Side-chain swaps in a minibinder against a DUF222 domain-containing protein

The binder covers a largely helical surface of a DUF222 domain-containing protein from an unclassified Pseudoclavibacter, where acidic side chains lie beside nonpolar patches and arginine-bearing loops. All structures and binding changes described here are computed, not measured.

Target: MDALLLNERKDEIRQLRAAELTRLADRTSTLDDLLERASTPEGEPLRRLRILQVLVTAGVANAVAVRAIRLAVDEVEESVDRPTTLTLAWLMDARSGARRLDALGDALTDREVAPGRGYPFAAPSRVRR

Starting binder, 88 residues: MSLEEIFEKFAKEVVEILKKMLEKAREKAEAEGGSEEALAAVIAKNKFKSEIKNELNEFRDKIREGRANKEELQEFMEKMKERVKKAQ

Co-folded model of the target and the binder:
Amino acid sequence: MDALLLNERKDEIRQLRAAELTRLADRTSTLDDLLERASTPEGEPLRRLRILQVLVTAGVANAVAVRAIRLAVDEVEESVDRPTTLTLAWLMDARSGARRLDALGDALTDREVAPGRGYPFAAPSRVRR
Amino acid sequence: MSLEEIFEKFAKEVVEILKKMLEKAREKAEAEGGSEEALAAVIAKNKFKSEIKNELNEFRDKIREGRANKEELQEFMEKMKERVKKAQ
């Protein structure tokens, strides 16, 4: 009985993470949308997603994503052995998260680091009024 | 001044305003002990900053590709000033 409930919870977590990654891949969600969902109690399992996986899923080339993460770590002057293993929790830290998120955003909108369009932060087209 | 020089001066001013706006939200979040609500506000301000920077980059491309004139630049700058002012 307890094993069945644990397996159901693991499946729910996998489905939650898969759904969010699918929305990123389909361009129906952005990194910021994902972070907003991860800030809720229901979305807490999303905080374990690796930043690199999120960026690559959103269409950022792997080399560009790695460079952006390393630049963000350098900008905030932190010592991180394996920056590619950082998760969304690093971006959502109560004390340092704002600086970390700002640094990553700057790196992804720097044309030399991310020559693409500024996704994953930019929302898809929103035609209203 | 060229269109690009006018644009880049404006873009620098906008980015500085956005950085100060985000810094203010960060300081408020630290004062409130990093509550979930305070962090959500920081995320929302960062989202706005990212959207504006993306729009700046798109217009920069127009200028560099020769697809923008002075009237279009003035309209772009005026509309963006209003959006940033309302977000403050």

Each candidate is made from and compared with the parent, the best design up to that point.

1. V42L/S50N changes two binder residues in helix 2, where Val42 rests on target Ala98 and Ser50 on target Phe121. The pair is predicted to improve binding and becomes the parent. Both new residues keep those partners, and binder Ile43 gains contact with target Met92. Slightly larger side chains may fill the interface better, though neither swap can be credited alone.

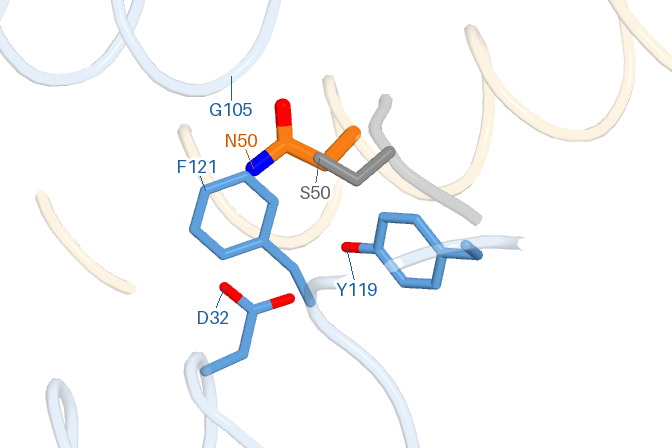
S50N beside target Asp32, Gly105, Tyr119 and Phe121, with the old side chain gray, the new one orange and target residues blue. Dashes in these pictures mark polar contacts in a single prediction; the text counts only contacts that most of the models share.

2. R26S shortens a helix 1 arginine that lies against target Ala98. Predicted binding improves, and the swap is kept. Ser26 touches target Gly97 and Ala98 and hydrogen-bonds to the Ala98 backbone, while binder Glu30 reaches Gly97. A small polar residue probably suits this exposed stretch of backbone.

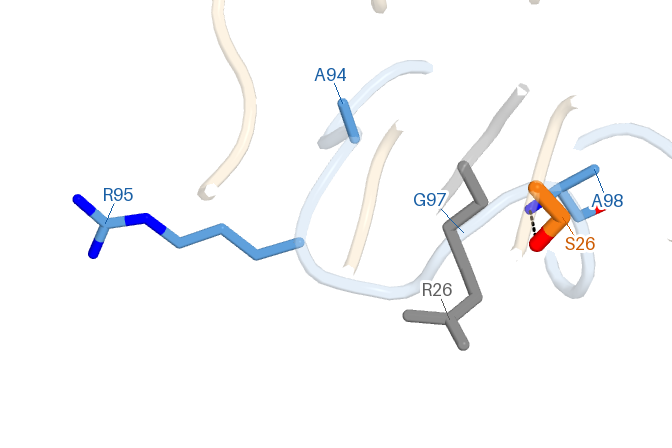
R26S with target Ala94, Arg95, Gly97 and Ala98.

3. E58L replaces a helix 2 glutamate that only grazes target Arg111. Binding is predicted to stay much the same, so the parent stands. Leu58 finds no lasting partner, suggesting that the position is peripheral.

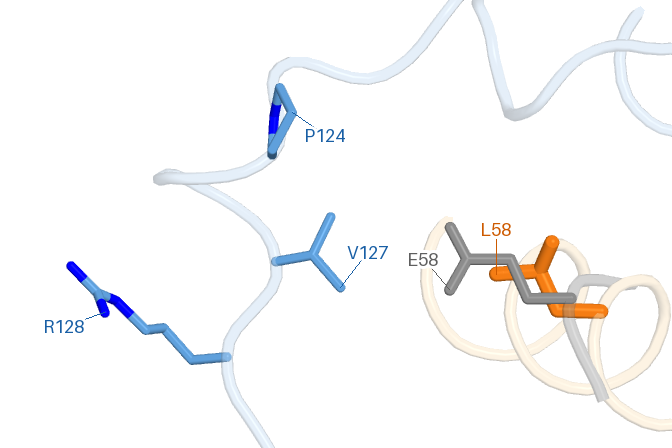
E58L with target Pro124, Val127 and Arg128.

4. E58Y puts an aromatic ring in place of the same glutamate near target Arg111. The prediction shows no real change in binding, and the swap is dropped. Tyr58 merely brushes target Arg126, apparently too lightly to matter.

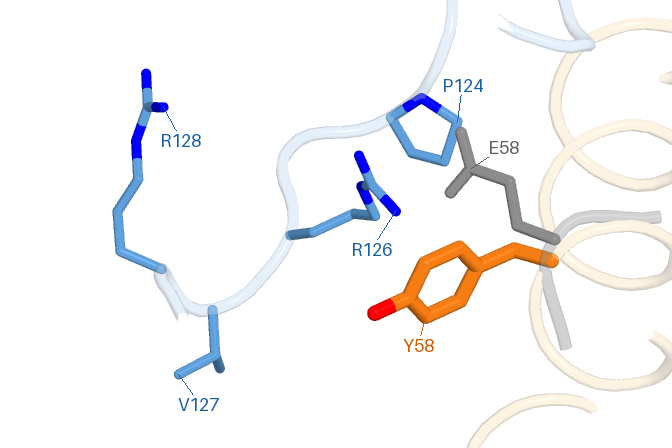
E58Y with target Pro124, Arg126, Val127 and Arg128.

5. K49P removes a helix 2 lysine that forms salt bridges with target Asp102 and Asp106. This is predicted to impair binding severely, and the parent is retained. Pro49 makes no stable contact, although binder Lys53 picks up Asp102. The lost charge and proline's tendency to distort helices probably both contribute.

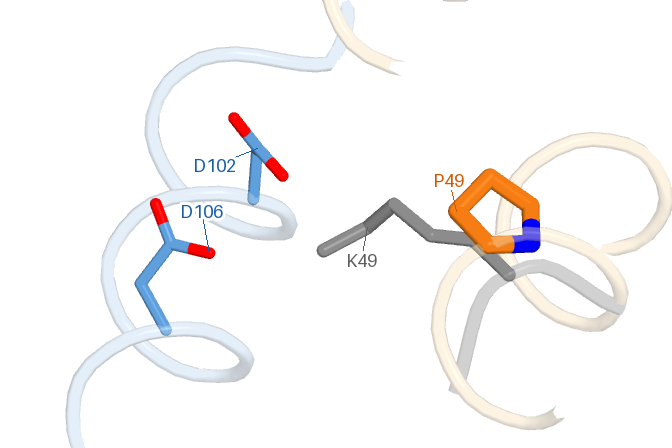
K49P with target Asp102 and Asp106.

6. L42F enlarges the binder leucine seated on target Gly97, Ala98 and Leu101. The candidate is predicted to impair binding and is set aside. Phe42 trades Gly97 for target Ala94, and binder Lys19 loses its salt bridges to target Asp102 and Asp106. The ring may be bulky enough to displace helix 1.

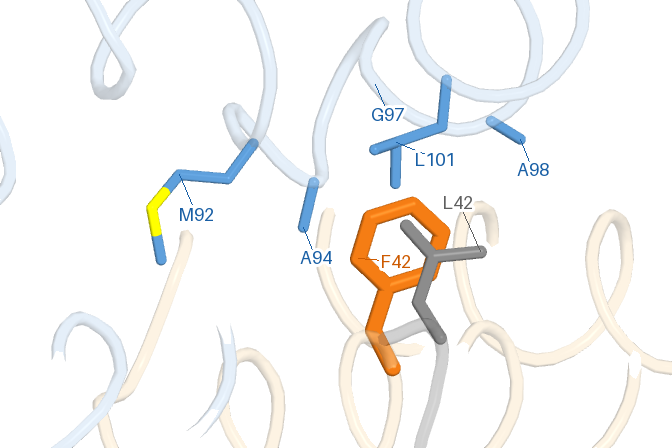
L42F with target Met92, Ala94, Gly97, Ala98 and Leu101.

7. D61E lengthens a helix 2 aspartate that pairs with target Arg111 and Arg117. Predicted binding weakens, leaving the parent in place. Glu61 keeps only the Arg117 bridge. The charge is unchanged, so the shorter side chain may simply be better placed between the arginines in this parent.

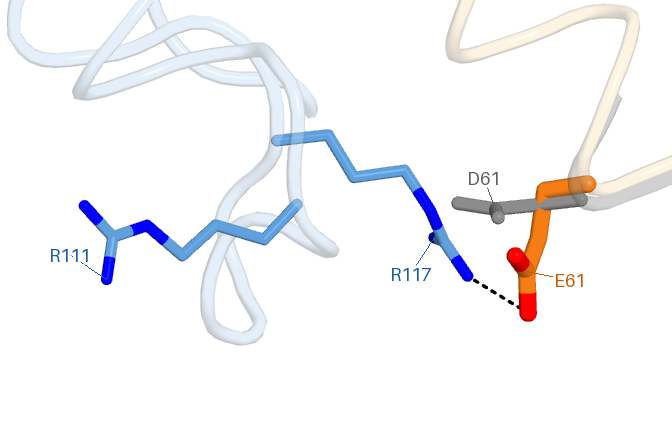
D61E with target Arg111 and Arg117.

8. E65H replaces a helix 2 glutamate salt-bridged to target Arg117. Little change in binding is predicted, and the swap is not kept. His65 has no steady partner, and binder Asp61 also loses Arg117. Pairing with this arginine seems dispensable, perhaps because exposed salt bridges compete with water.

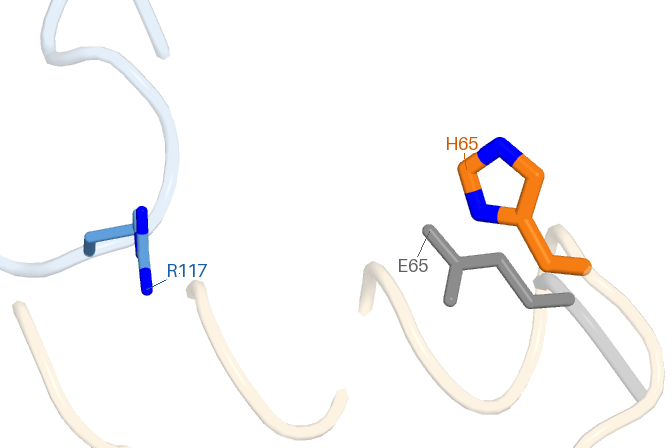
E65H with target Arg117.

9. K53V alters a helix 2 lysine that bridges to target Asp106 and both touches and hydrogen-bonds to target Thr109. The swap is predicted to impair binding and is discarded. Val53 holds neither partner, and binder Asn57 loses its bond to the Thr109 backbone. Valine presumably lacks the necessary reach and charge.

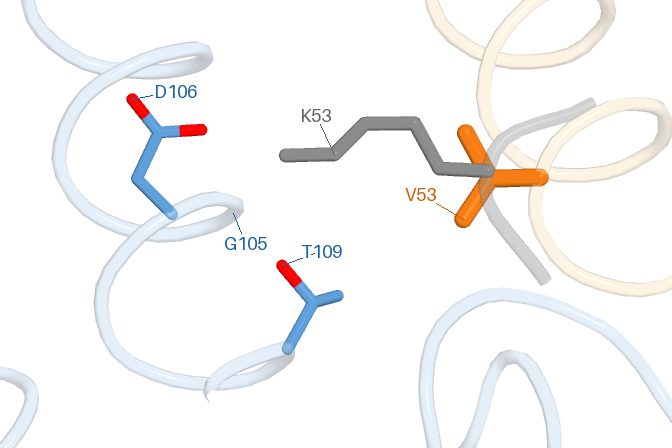
K53V with target Gly105, Asp106 and Thr109.

10. N50I targets the binder asparagine that, in this parent, hydrogen-bonds to target Asp32 and rests on target Phe121. Predicted binding falls sharply, so Asn50 stays. Ile50 touches target Gly105, Tyr119 and Phe121 but cannot bond to Asp32. The added nonpolar contact apparently fails to compensate for leaving that acid without its partner.

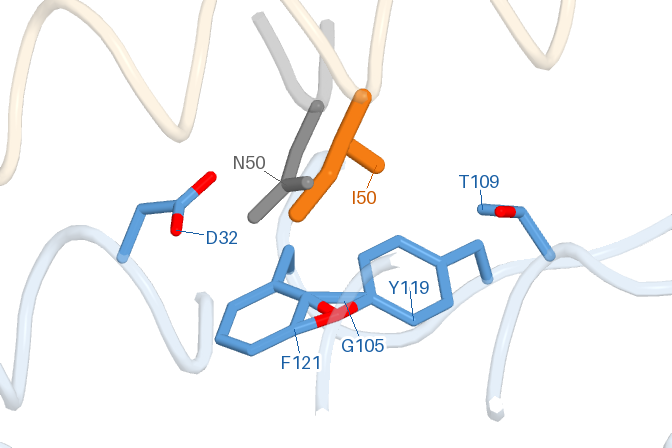
N50I with target Asp32, Gly105, Thr109, Tyr119 and Phe121.

11. N50W places a much larger residue at the same site between target Asp32 and Phe121. It is predicted to impair binding greatly and is rejected. Trp50 contacts target Asp32, Leu101, Gly105, Tyr119 and Phe121, but the hydrogen bond is gone and helix 1 loses contacts. Crowding is a likely cause.

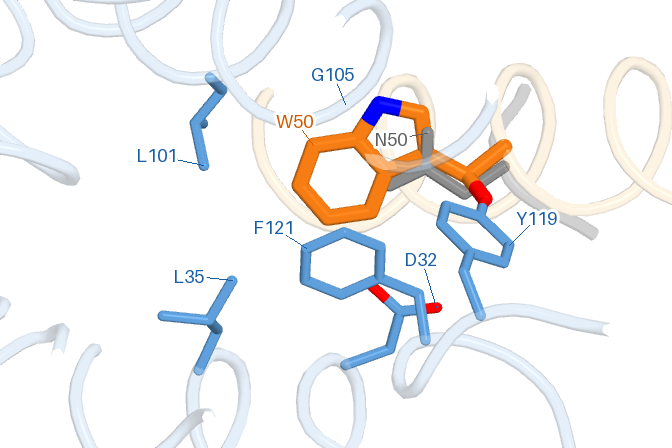
N50W with target Asp32, Leu35, Leu101, Gly105, Tyr119 and Phe121.

12. E30Q/N50R changes binder Glu30, which touches target Gly97 from helix 1, along with binder Asn50, the partner of target Asp32 and Phe121. A large loss of binding is predicted, and neither swap is kept. Gln30 bonds to the backbone of target Arg95, and Arg50 bridges to Asp32 while still touching Phe121, but binder Lys19 loses its salt bridges. Excess bulk at position 50 would fit the earlier candidates, though the swaps cannot be separated.

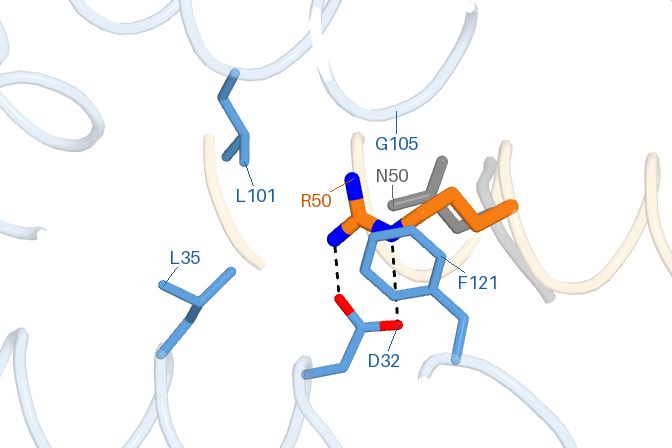
N50R with target Asp32, Leu35, Leu101, Gly105 and Phe121.

13. E55D shortens a helix 2 glutamate that has no persistent contact with the target. The candidate is predicted to improve binding and becomes the parent. Asp55 has no such contact either, so the contacts do not explain the gain.

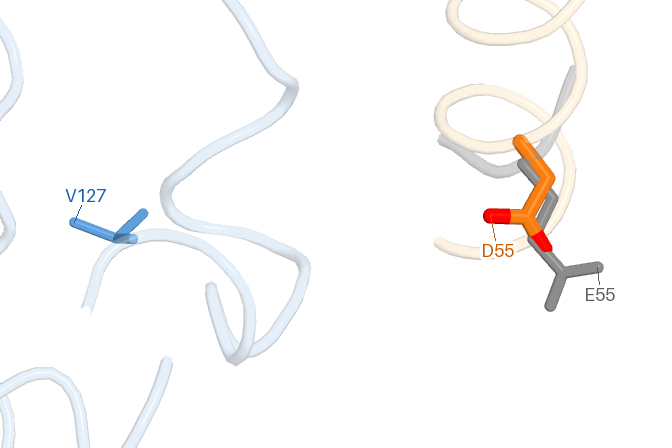
E55D with target Val127.

14. N57S replaces a helix 2 asparagine that hydrogen-bonds to the backbone of target Thr109 and leans on target Arg111. Binding is predicted to suffer, and Asn57 is retained. Ser57 engages neither residue, probably because it is too short to span the gap.

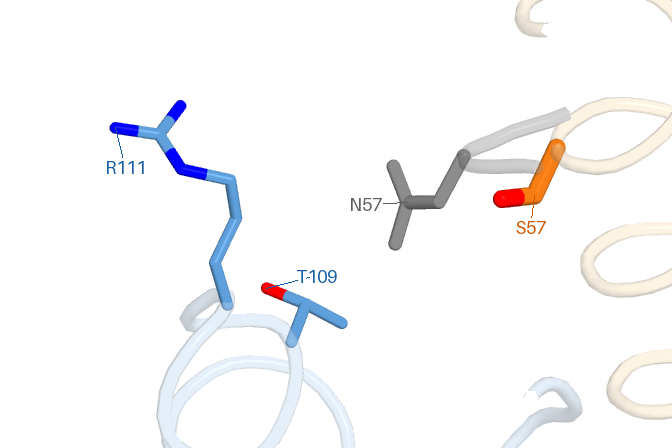
N57S with target Thr109 and Arg111.

15. A29L extends a helix 1 alanine that makes no steady contact with the target. Predicted binding strengthens, and the swap is carried forward. Leu29 reaches target Ala94. This new nonpolar contact plausibly outweighs the packing that binder Leu22, Ser26 and Glu30 lose around target Gly97 and Ala98.

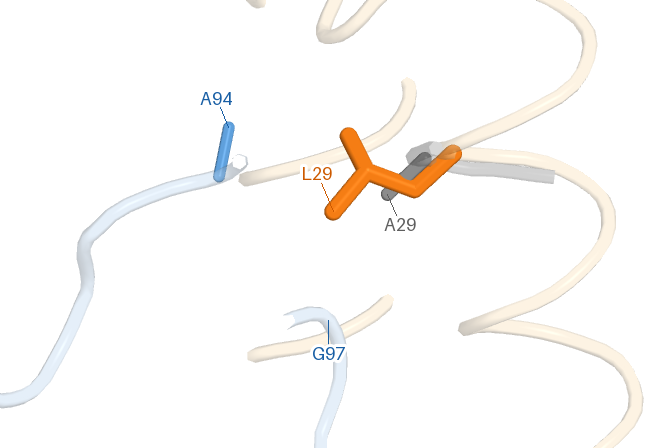
A29L with target Ala94 and Gly97.

16. G34A/K49R alters binder Gly34, a loop residue skimming target Ala94, and binder Lys49, which pairs with target Asp102 and Asp106. Together they are predicted to impair binding severely, so the parent stands. Ala34 still only skims Ala94 and Arg49 keeps both bridges, but binder Lys19 loses its own to the same aspartates. Arginine may crowd out Lys19, or alanine may strain the loop; the pair does not show which.

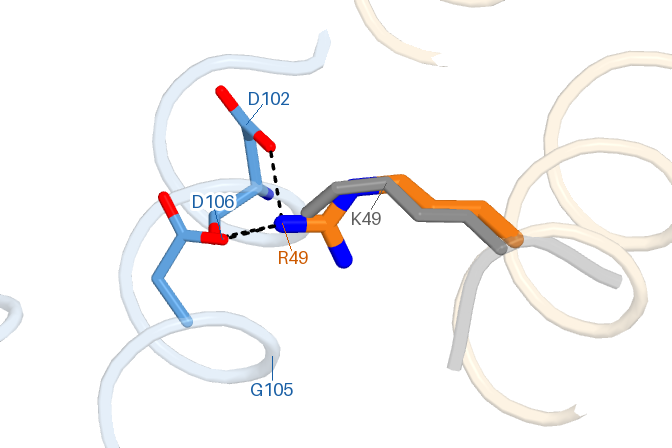
K49R with target Asp102, Gly105 and Asp106.

17. D61E is tested in the current parent, where binder Asp61 still pairs with target Arg111 and Arg117. This time predicted binding is essentially unchanged, and the swap is left out. Glu61 holds neither arginine, so the contacts do not explain why it costs less than in candidate 7. The value of these bridges appears to depend on the parent.

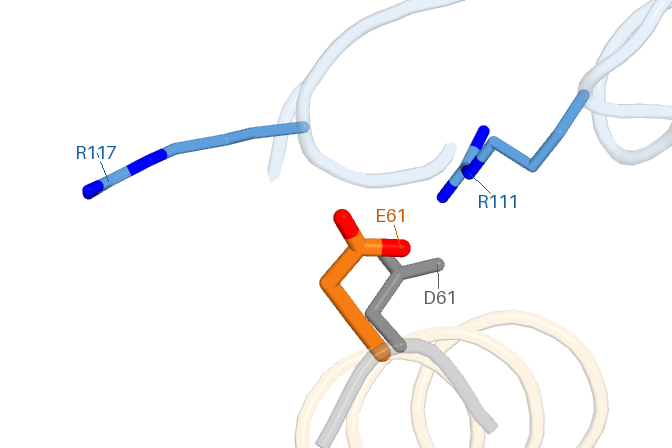
D61E with target Arg111 and Arg117.

The best design overall is candidate 15, carrying R26S/A29L/V42L/S50N/E55D. It is predicted to bind far better than the starting binder, and its interface is modelled with confidence.

Final binder: MSLEEIFEKFAKEVVEILKKMLEKASEKLEAEGGSEEALAALIAKNKFKNEIKNDLNEFRDKIREGRANKEELQEFMEKMKERVKKAQ

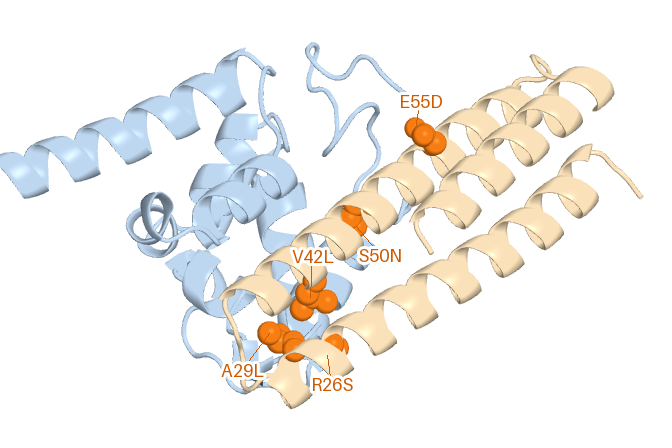
The final complex, with the target pale blue, the binder pale orange and side chains that differ from the start as orange spheres.

The predictions favor a binder that meets the target's acidic patch with lysines: Lys19 and Lys49 at target Asp102 and Asp106, and Lys53 at target Asp106 and Thr109. Binder Lys47 also pairs with target Asp33 and Glu36, though it is never varied. Along target Ala94 to Leu101, they favor leucines at binder positions 29 and 42 and a small hydrogen-bonding residue at 26. Asparagine suits binder position 50, between target Asp32 and Phe121, and position 57, within reach of the target Thr109 backbone. Aspartate is the safer choice at binder position 61 and is preferred at 55 for unclear reasons, while 58 and 65 tolerate the swaps tried.

The predictions disfavor proline at binder position 49, phenylalanine at 42, nonpolar or bulky residues at 50, and shorter side chains at 53 and 57. Extra contacts at one site are a poor guide when hydrogen bonds or salt bridges are lost in exchange.